The target was Rpo11, a small subunit of the archaeal DNA-directed RNA polymerase.

Target sequence: MEIKVLENEKNRLRFEIVGGSHTLANMITKELWNEGDVTVSGYNLMHPQTQNIVILLETTKKDPKKVLLETLSSIKKKNTEFKTQFAKAMK

The site spanned two helices and the neighbouring strands and loops, with acidic and basic side chains lying close together. The binder was an antibody Fv, with its heavy and light chains each numbered sequentially.

Starting design: VH: QITLKESGPTLVKPTQTLTLTCTVSGFSLTGYNVHWIRQPPGKALEWLGVIWYNGNKKYNAAFMSRLTITKDNSKNQVVLTMNNMDPVDTATYYCARLDGGPTDEWYWGQGTLVTVSS VL: DIQMTQSPSSLSASVGDRVTITCKASQDIYDYLAWYQQKPGKAPKLLIYDVSNRATGVPDRFSGSGYGTDFTFTISSLQPEDIATYFCQQDKYNPWTFGQGTKLEIK

Co-folded model of the target and the binder:
């Protein structure tokens, strides 16, 4: 997986995930939409055969890079919680 | 000088529709976002929703079924419409520009008290 | 929705006292926390944004600290004009939510 930054502005971040997937992009963009300052969150599949995904994120005041990293941390926490709850259920 | 001012009825009967207008001055609605926030007497503030500079909107899920926020950029107006008013909706309603960050450019309207009673 | 719980709900102190109010978020809100002052019949006034940054024109006696879920607001030396209700607000996640407020009185 490789990240290529396409746009990096004060309130706008557009980047490509080389070797990404619809599942990853959908999870990230839906979690970003939970953010209070996010006004645009979406993705496009650039080339179906190469599975290159482009994500666009716009904020109104907050740094999009900070918001994205916090969103990724939130996803990680949710995954950890699921693992914990599943392990409990198997006892 | 940046100002926001709420206007509309101060008394509404149960089941009626409330329409409030926020008139802004000193900034363009195409560059800034406007929030609607209310405060029931003696209670915490409640965020109702936002209309973004680009026309996108988000609503508080608790009000989403009866709440609409629109704007007219050329008239400098943001309009709140809330259907099926109930006495529990009695509150002071504020419009505000709450674009946080290092510039601290947060501006509240003076608020308008809306009473819902028969 | 993220619940914001303040402590205490009311507080009485003397001029010159150090006043501390706490705010607890039900989920991690990082540094997305603001403090407001509200006097009766008035719109809220922003004092502190992003946990610790004073808004323009806010006196140095007002300060904030914290990260994640636990936040503190401090008035280092209480003045007579500081009589008001103080509340926190998170802007990390929609809907934005506010603390119930702390009513501050001078004894």

All structures and outcomes here were computed predictions, and none was confirmed by experiment. Binder residues are marked heavy or light, and all other numbered residues belong to the target.

## Design 1: light K92H

Light Lys92, in CDR-L3, lay against Glu35 and Glu70 and formed salt bridges with both, while its backbone hydrogen-bonded to that of Gly36. With histidine there, the modelled interface deteriorated sharply relative to the start. No reliable pose emerged. Histidine, shorter and mostly neutral, probably could not span the two carboxylates.

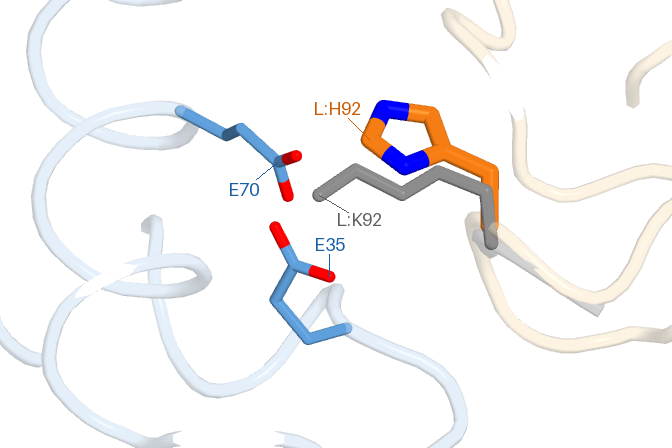
Light K92H laid onto the earlier pose beside Glu35 and Glu70, with the old side chain gray, the new one orange and target residues blue. Only one of the repeated predictions is pictured each time, with dashes for its possible hydrogen bonds; the text follows the consensus of the predictions, so the two can differ.

## Design 2: light D31N

In CDR-L1, light Asp31 paired with Lys66 but also sat near the like charge of Glu70. The modelled interface deteriorated when it became asparagine. The pose was uncertain, but keeping the shape while removing the charge apparently cost more in attraction than it saved in repulsion.

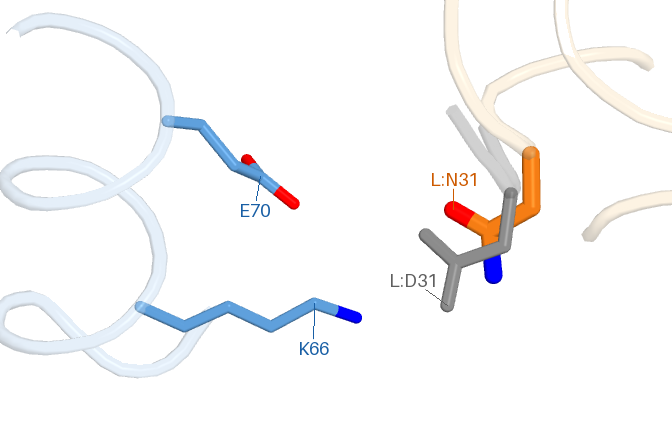
Light D31N with target Lys66 and Glu70.

## Design 3: light D28T

Threonine replaced light Asp28, the CDR-L1 salt-bridge partner of Lys77. The modelled interface was essentially unchanged, and the start remained the running best. Threonine made no consistent contact, suggesting that this ion pair contributed little.

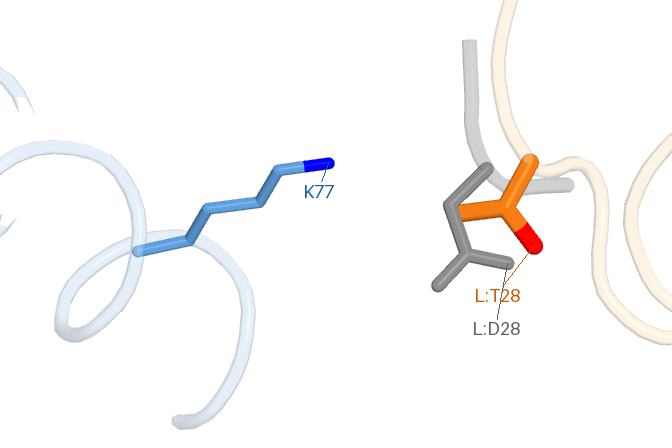
Light D28T with target Lys77.

## Design 4: heavy K58D

Heavy Lys58, in CDR-H2, rested on Trp33 and hydrogen-bonded to the backbone of Trp33, Glu35 and Val38. Reversing its charge made the modelled interface deteriorate severely. The binder could not be placed with confidence. Backbone carbonyls need hydrogen-bond donors, and aspartate's lack of one was a likely cause.

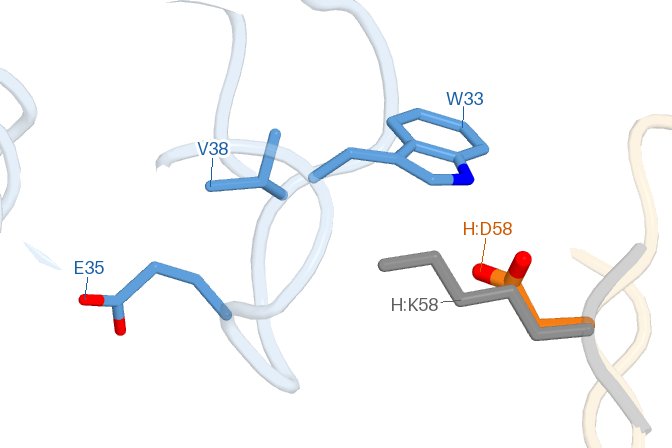
Heavy K58D laid onto the earlier pose, with target Trp33, Glu35 and Val38.

## Design 5: light K92F

Phenylalanine took the place of light Lys92 between Glu35 and Glu70. The modelled interface deteriorated greatly, leaving no dependable pose. A ring can offer packing, but that presumably did not compensate for losing the positive charge between two acids.

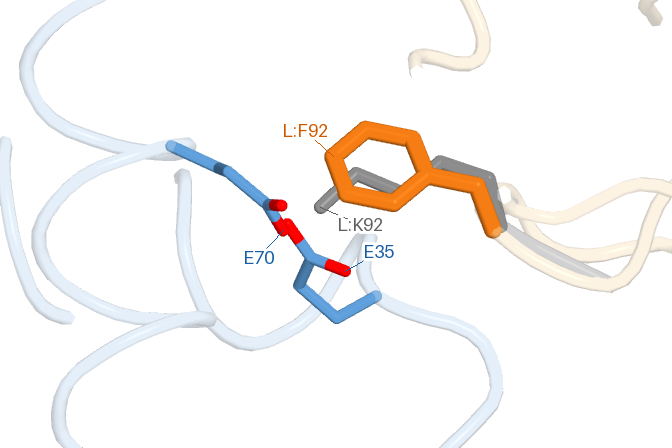
Light K92F laid onto the earlier pose, with target Glu35 and Glu70.

## Design 6: light Y32P and light Y93F

Light Tyr32, in CDR-L1, lay against Lys62 and Glu70 and hydrogen-bonded to Lys66 and Glu70. Light Tyr93, in CDR-L3, contacted Asn34 and Glu35. Together the substitutions caused a large deterioration of the modelled interface, and the pose was unresolved. Proline may have removed useful contacts and distorted its loop, although its effect could not be separated from that of the phenylalanine.

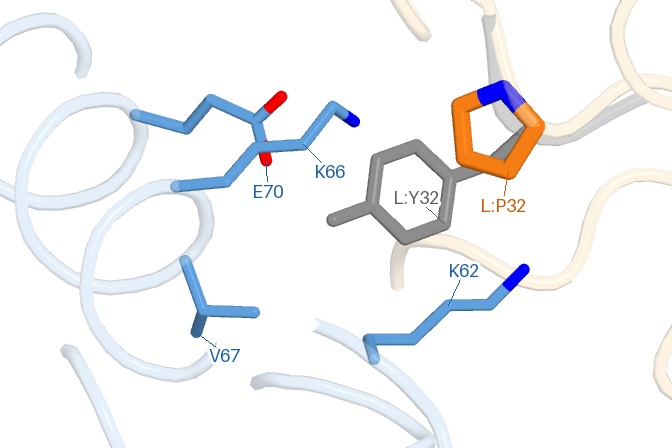
Light Y32P laid onto the earlier pose, with target Lys62, Lys66, Val67 and Glu70.

## Design 7: light Y93K

Here lysine replaced light Tyr93, which had leaned on Asn34 and Glu35. The modelled interface improved, and this design became the running best. Lysine kept that packing and added salt bridges to Glu31 and Glu35, so it probably suited the acidic patch better than a neutral ring did.

Elsewhere, heavy Tyr53 gained a hydrogen bond to Thr39, and light Asp31 no longer sat close to Glu70. The bridge from light Asp28 to Lys77 disappeared, as did the hydrogen bond from light Tyr30 to the Glu70 backbone.

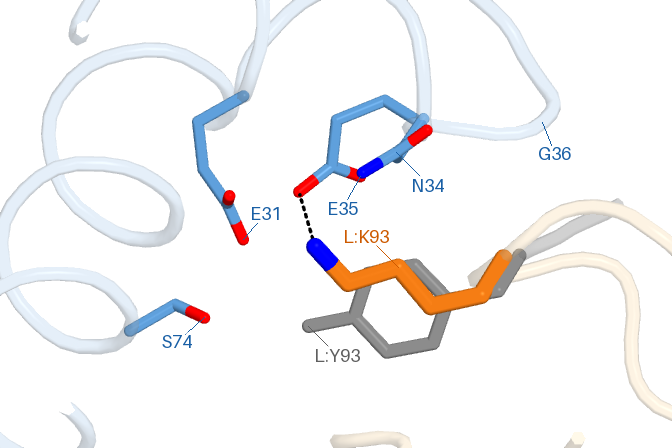
Light Y93K with target Glu31, Asn34, Glu35, Gly36 and Ser74.

## Design 8: heavy K58R and light Y32G

In the running best, heavy Lys58 bonded to the backbone of Trp33, Glu35 and Val38, while light Tyr32 touched Lys62 and hydrogen-bonded to Glu70. Changing both made the modelled interface deteriorate steeply, with no trustworthy pose. Arginine's broader tip may have fitted the carbonyls poorly, and glycine removed a whole side chain. Either or both could have been responsible.

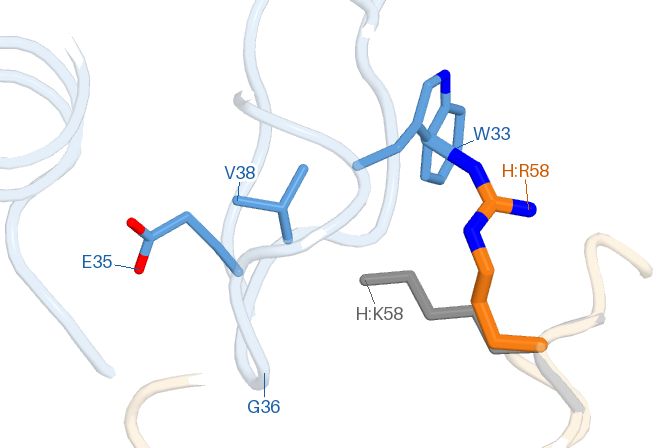
Heavy K58R with target Trp33, Glu35, Gly36 and Val38.

## Design 9: heavy N33H

Heavy Asn33, in CDR-H1, only grazed Thr60. Histidine improved the modelled interface and was carried forward. Its ring settled against Thr60, plausibly filling space that the smaller amide had left open. Heavy Trp52 also gained contact with Val38, while heavy Tyr53 lost both its packing and its hydrogen bond with Thr39.

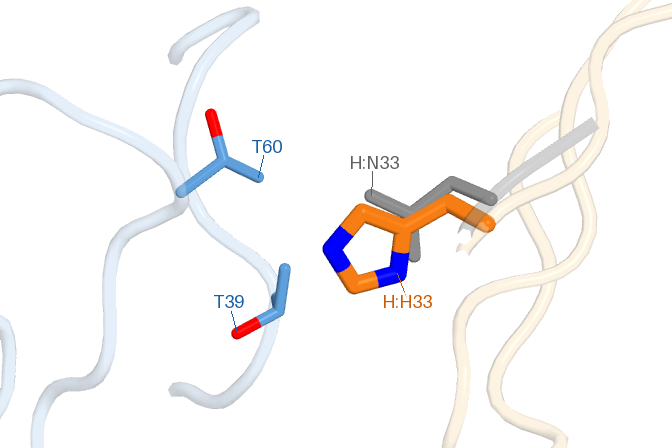
Heavy N33H with target Thr39 and Thr60.

## Design 10: light K92L

Light Lys92 still bridged Glu35 and Glu70 when it was exchanged for leucine. The modelled interface deteriorated heavily, and no clear pose was predicted. Leucine resembles the hydrocarbon stem of lysine, so the missing charged tip was again the likely problem.

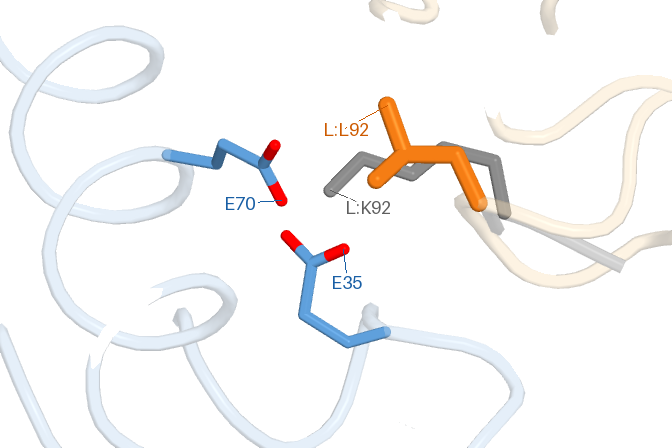
Light K92L with target Glu35 and Glu70.

## Design 11: light K92A

This substitution trimmed the same lysine, the partner of Glu35 and Glu70, to a methyl group. A large deterioration of the modelled interface followed, and the binder's placement was uncertain. Because alanine is unlikely to clash, the result pointed to lost lysine interactions as the common cause at this position.

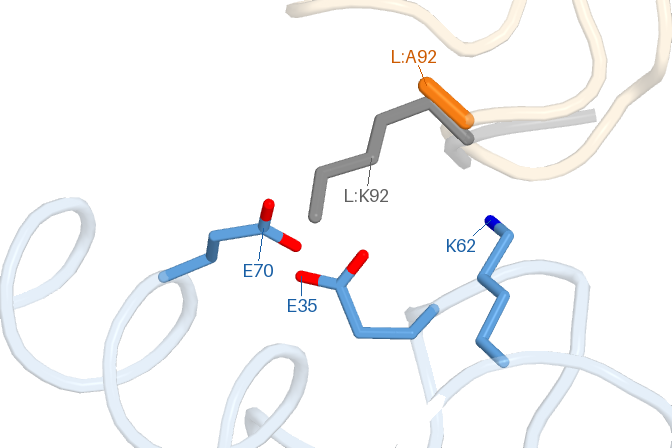
Light K92A with target Glu35, Lys62 and Glu70.

## Design 12: light Y32R

Light Tyr32 packed against both Lys62 and Glu70, with a hydrogen bond to the latter. With arginine, the modelled interface deteriorated. The new side chain still touched Lys62 but brought a like charge close to it and gave up Glu70, which probably explained the decline.

Light Asp91 also lost a salt bridge to Lys61, and light Lys92 lost its packing against Glu70. New contacts from heavy Trp52 to the Val38 backbone and from heavy Tyr53 to Glu58 did not make up the difference.

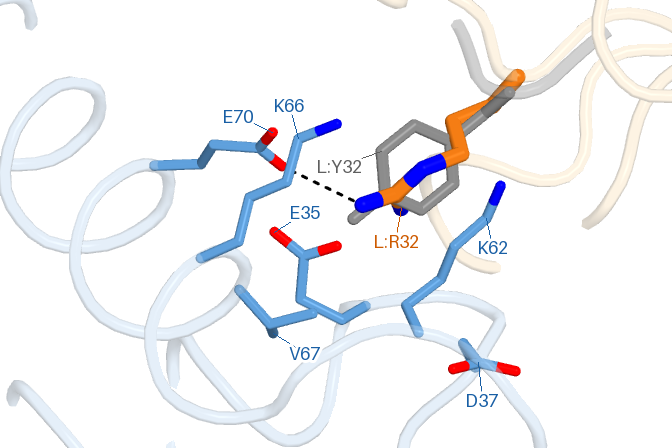
Light Y32R with target residues including Lys62, Lys66 and Glu70.

## Design 13: light D31Y

By this stage light Asp31 formed salt bridges with both Lys62 and Lys66. The modelled interface deteriorated sharply on its replacement by tyrosine. The ring lay against Lys62, but both bridges were gone. As with asparagine, the result suggested that these lysines called for a negative partner.

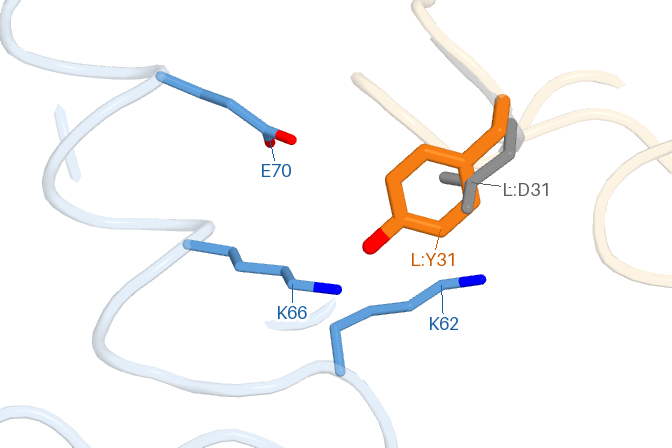
Light D31Y with target Lys62, Lys66 and Glu70.

## Design 14: light N94R

Light Asn94, in CDR-L3, shared a backbone-to-backbone hydrogen bond with Asn34. Arginine made the modelled interface deteriorate greatly and yielded no convincing pose. A main-chain contact alone did not explain this sensitivity, though the longer side chain may have lacked room.

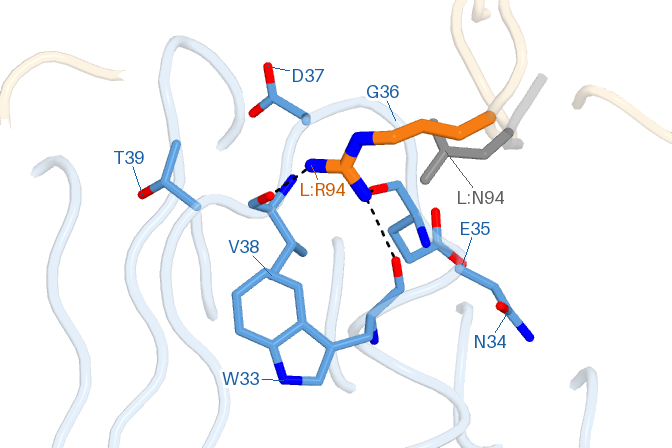
Light N94R with the target stretch from Trp33 to Thr39.

## Design 15: heavy W52L

Heavy Trp52, in CDR-H2, covered Val38, Thr39 and Thr60. With leucine the modelled interface improved, giving a new running best. Leucine packed only against Thr39, heavy His33 gained a hydrogen bond to Thr60, and heavy Asn56 lost one to the Thr39 backbone. The smaller side chain may have let the histidine approach Thr60 at a better angle.

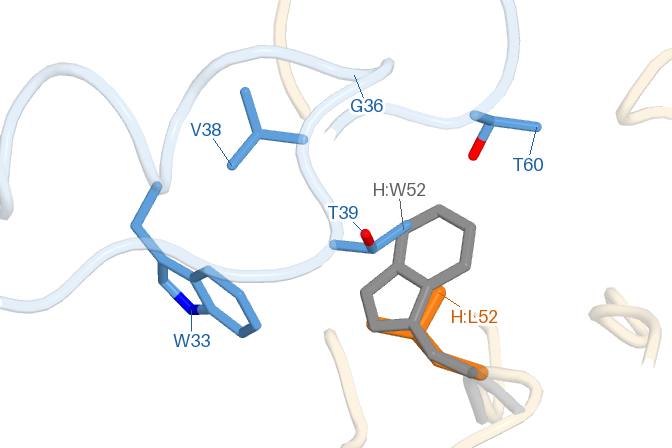
Heavy W52L with target Trp33, Gly36, Val38, Thr39 and Thr60.

## Design 16: heavy N56R and heavy D99N

Heavy Asn56, in CDR-H2, made only glancing contact with Trp33 and Thr39, and heavy Asp99, in CDR-H3, scarcely reached Thr60. The pair of substitutions improved the modelled interface, and both were kept. Heavy Arg56 lay against Trp33, heavy Asn99 met Lys61, and heavy Asn54 gained a hydrogen bond to the Thr39 backbone. Arginine often packs well on aromatic rings, which may have helped, but neither substitution was tested alone.

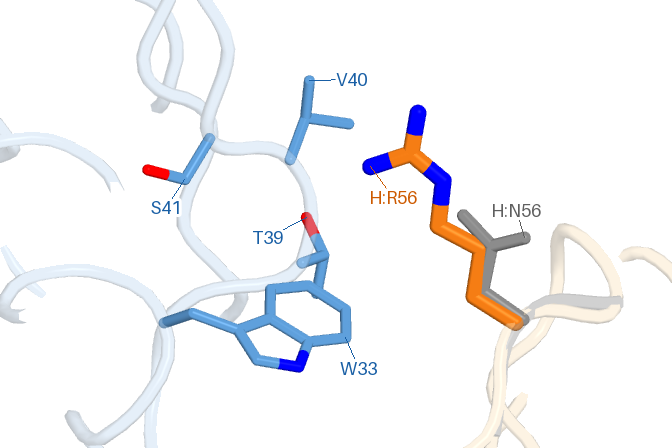
Heavy N56R with target Trp33, Thr39, Val40 and Ser41.

## What the predictions favored

Design 16 was the best overall, with a modelled interface greatly improved over the start. It carried light Y93K together with heavy N33H, W52L, N56R and D99N.

Final design: VH: QITLKESGPTLVKPTQTLTLTCTVSGFSLTGYHVHWIRQPPGKALEWLGVILYNGRKKYNAAFMSRLTITKDNSKNQVVLTMNNMDPVDTATYYCARLNGGPTDEWYWGQGTLVTVSS VL: DIQMTQSPSSLSASVGDRVTITCKASQDIYDYLAWYQQKPGKAPKLLIYDVSNRATGVPDRFSGSGYGTDFTFTISSLQPEDIATYFCQQDKKNPWTFGQGTKLEIK

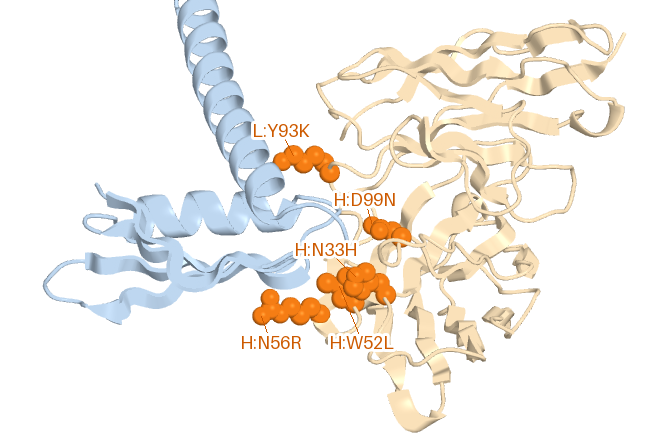
The whole final complex, with the target pale blue, the binder pale orange and side chains that differ from the start as orange spheres.

On the light chain, the predictions favored charges matched to each patch of the target: lysine at light 92 between Glu35 and Glu70, lysine at light 93 beside Glu31 and Glu35, and aspartate at light 31 facing Lys62 and Lys66. Neutral, polar light Tyr32 suited the boundary between Lys62 and Glu70, whereas the charge at light 28 appeared dispensable.

On the heavy chain, they favored lysine at heavy 58 as a donor to the target backbone, with histidine at heavy 33 and the moderately sized leucine at heavy 52 over the surface around Thr39 and Thr60. Heavy Arg56 and heavy Asn99 were supported only as a pair.

The predictions argued against uncharged replacements at light 92 or light 31, an acid at heavy 58, and arginine at light 32 or light 94. Overall, they favored keeping the charge pairs and backbone hydrogen bonds around Glu35, Lys62 and Glu70 while adjusting the packing beside them.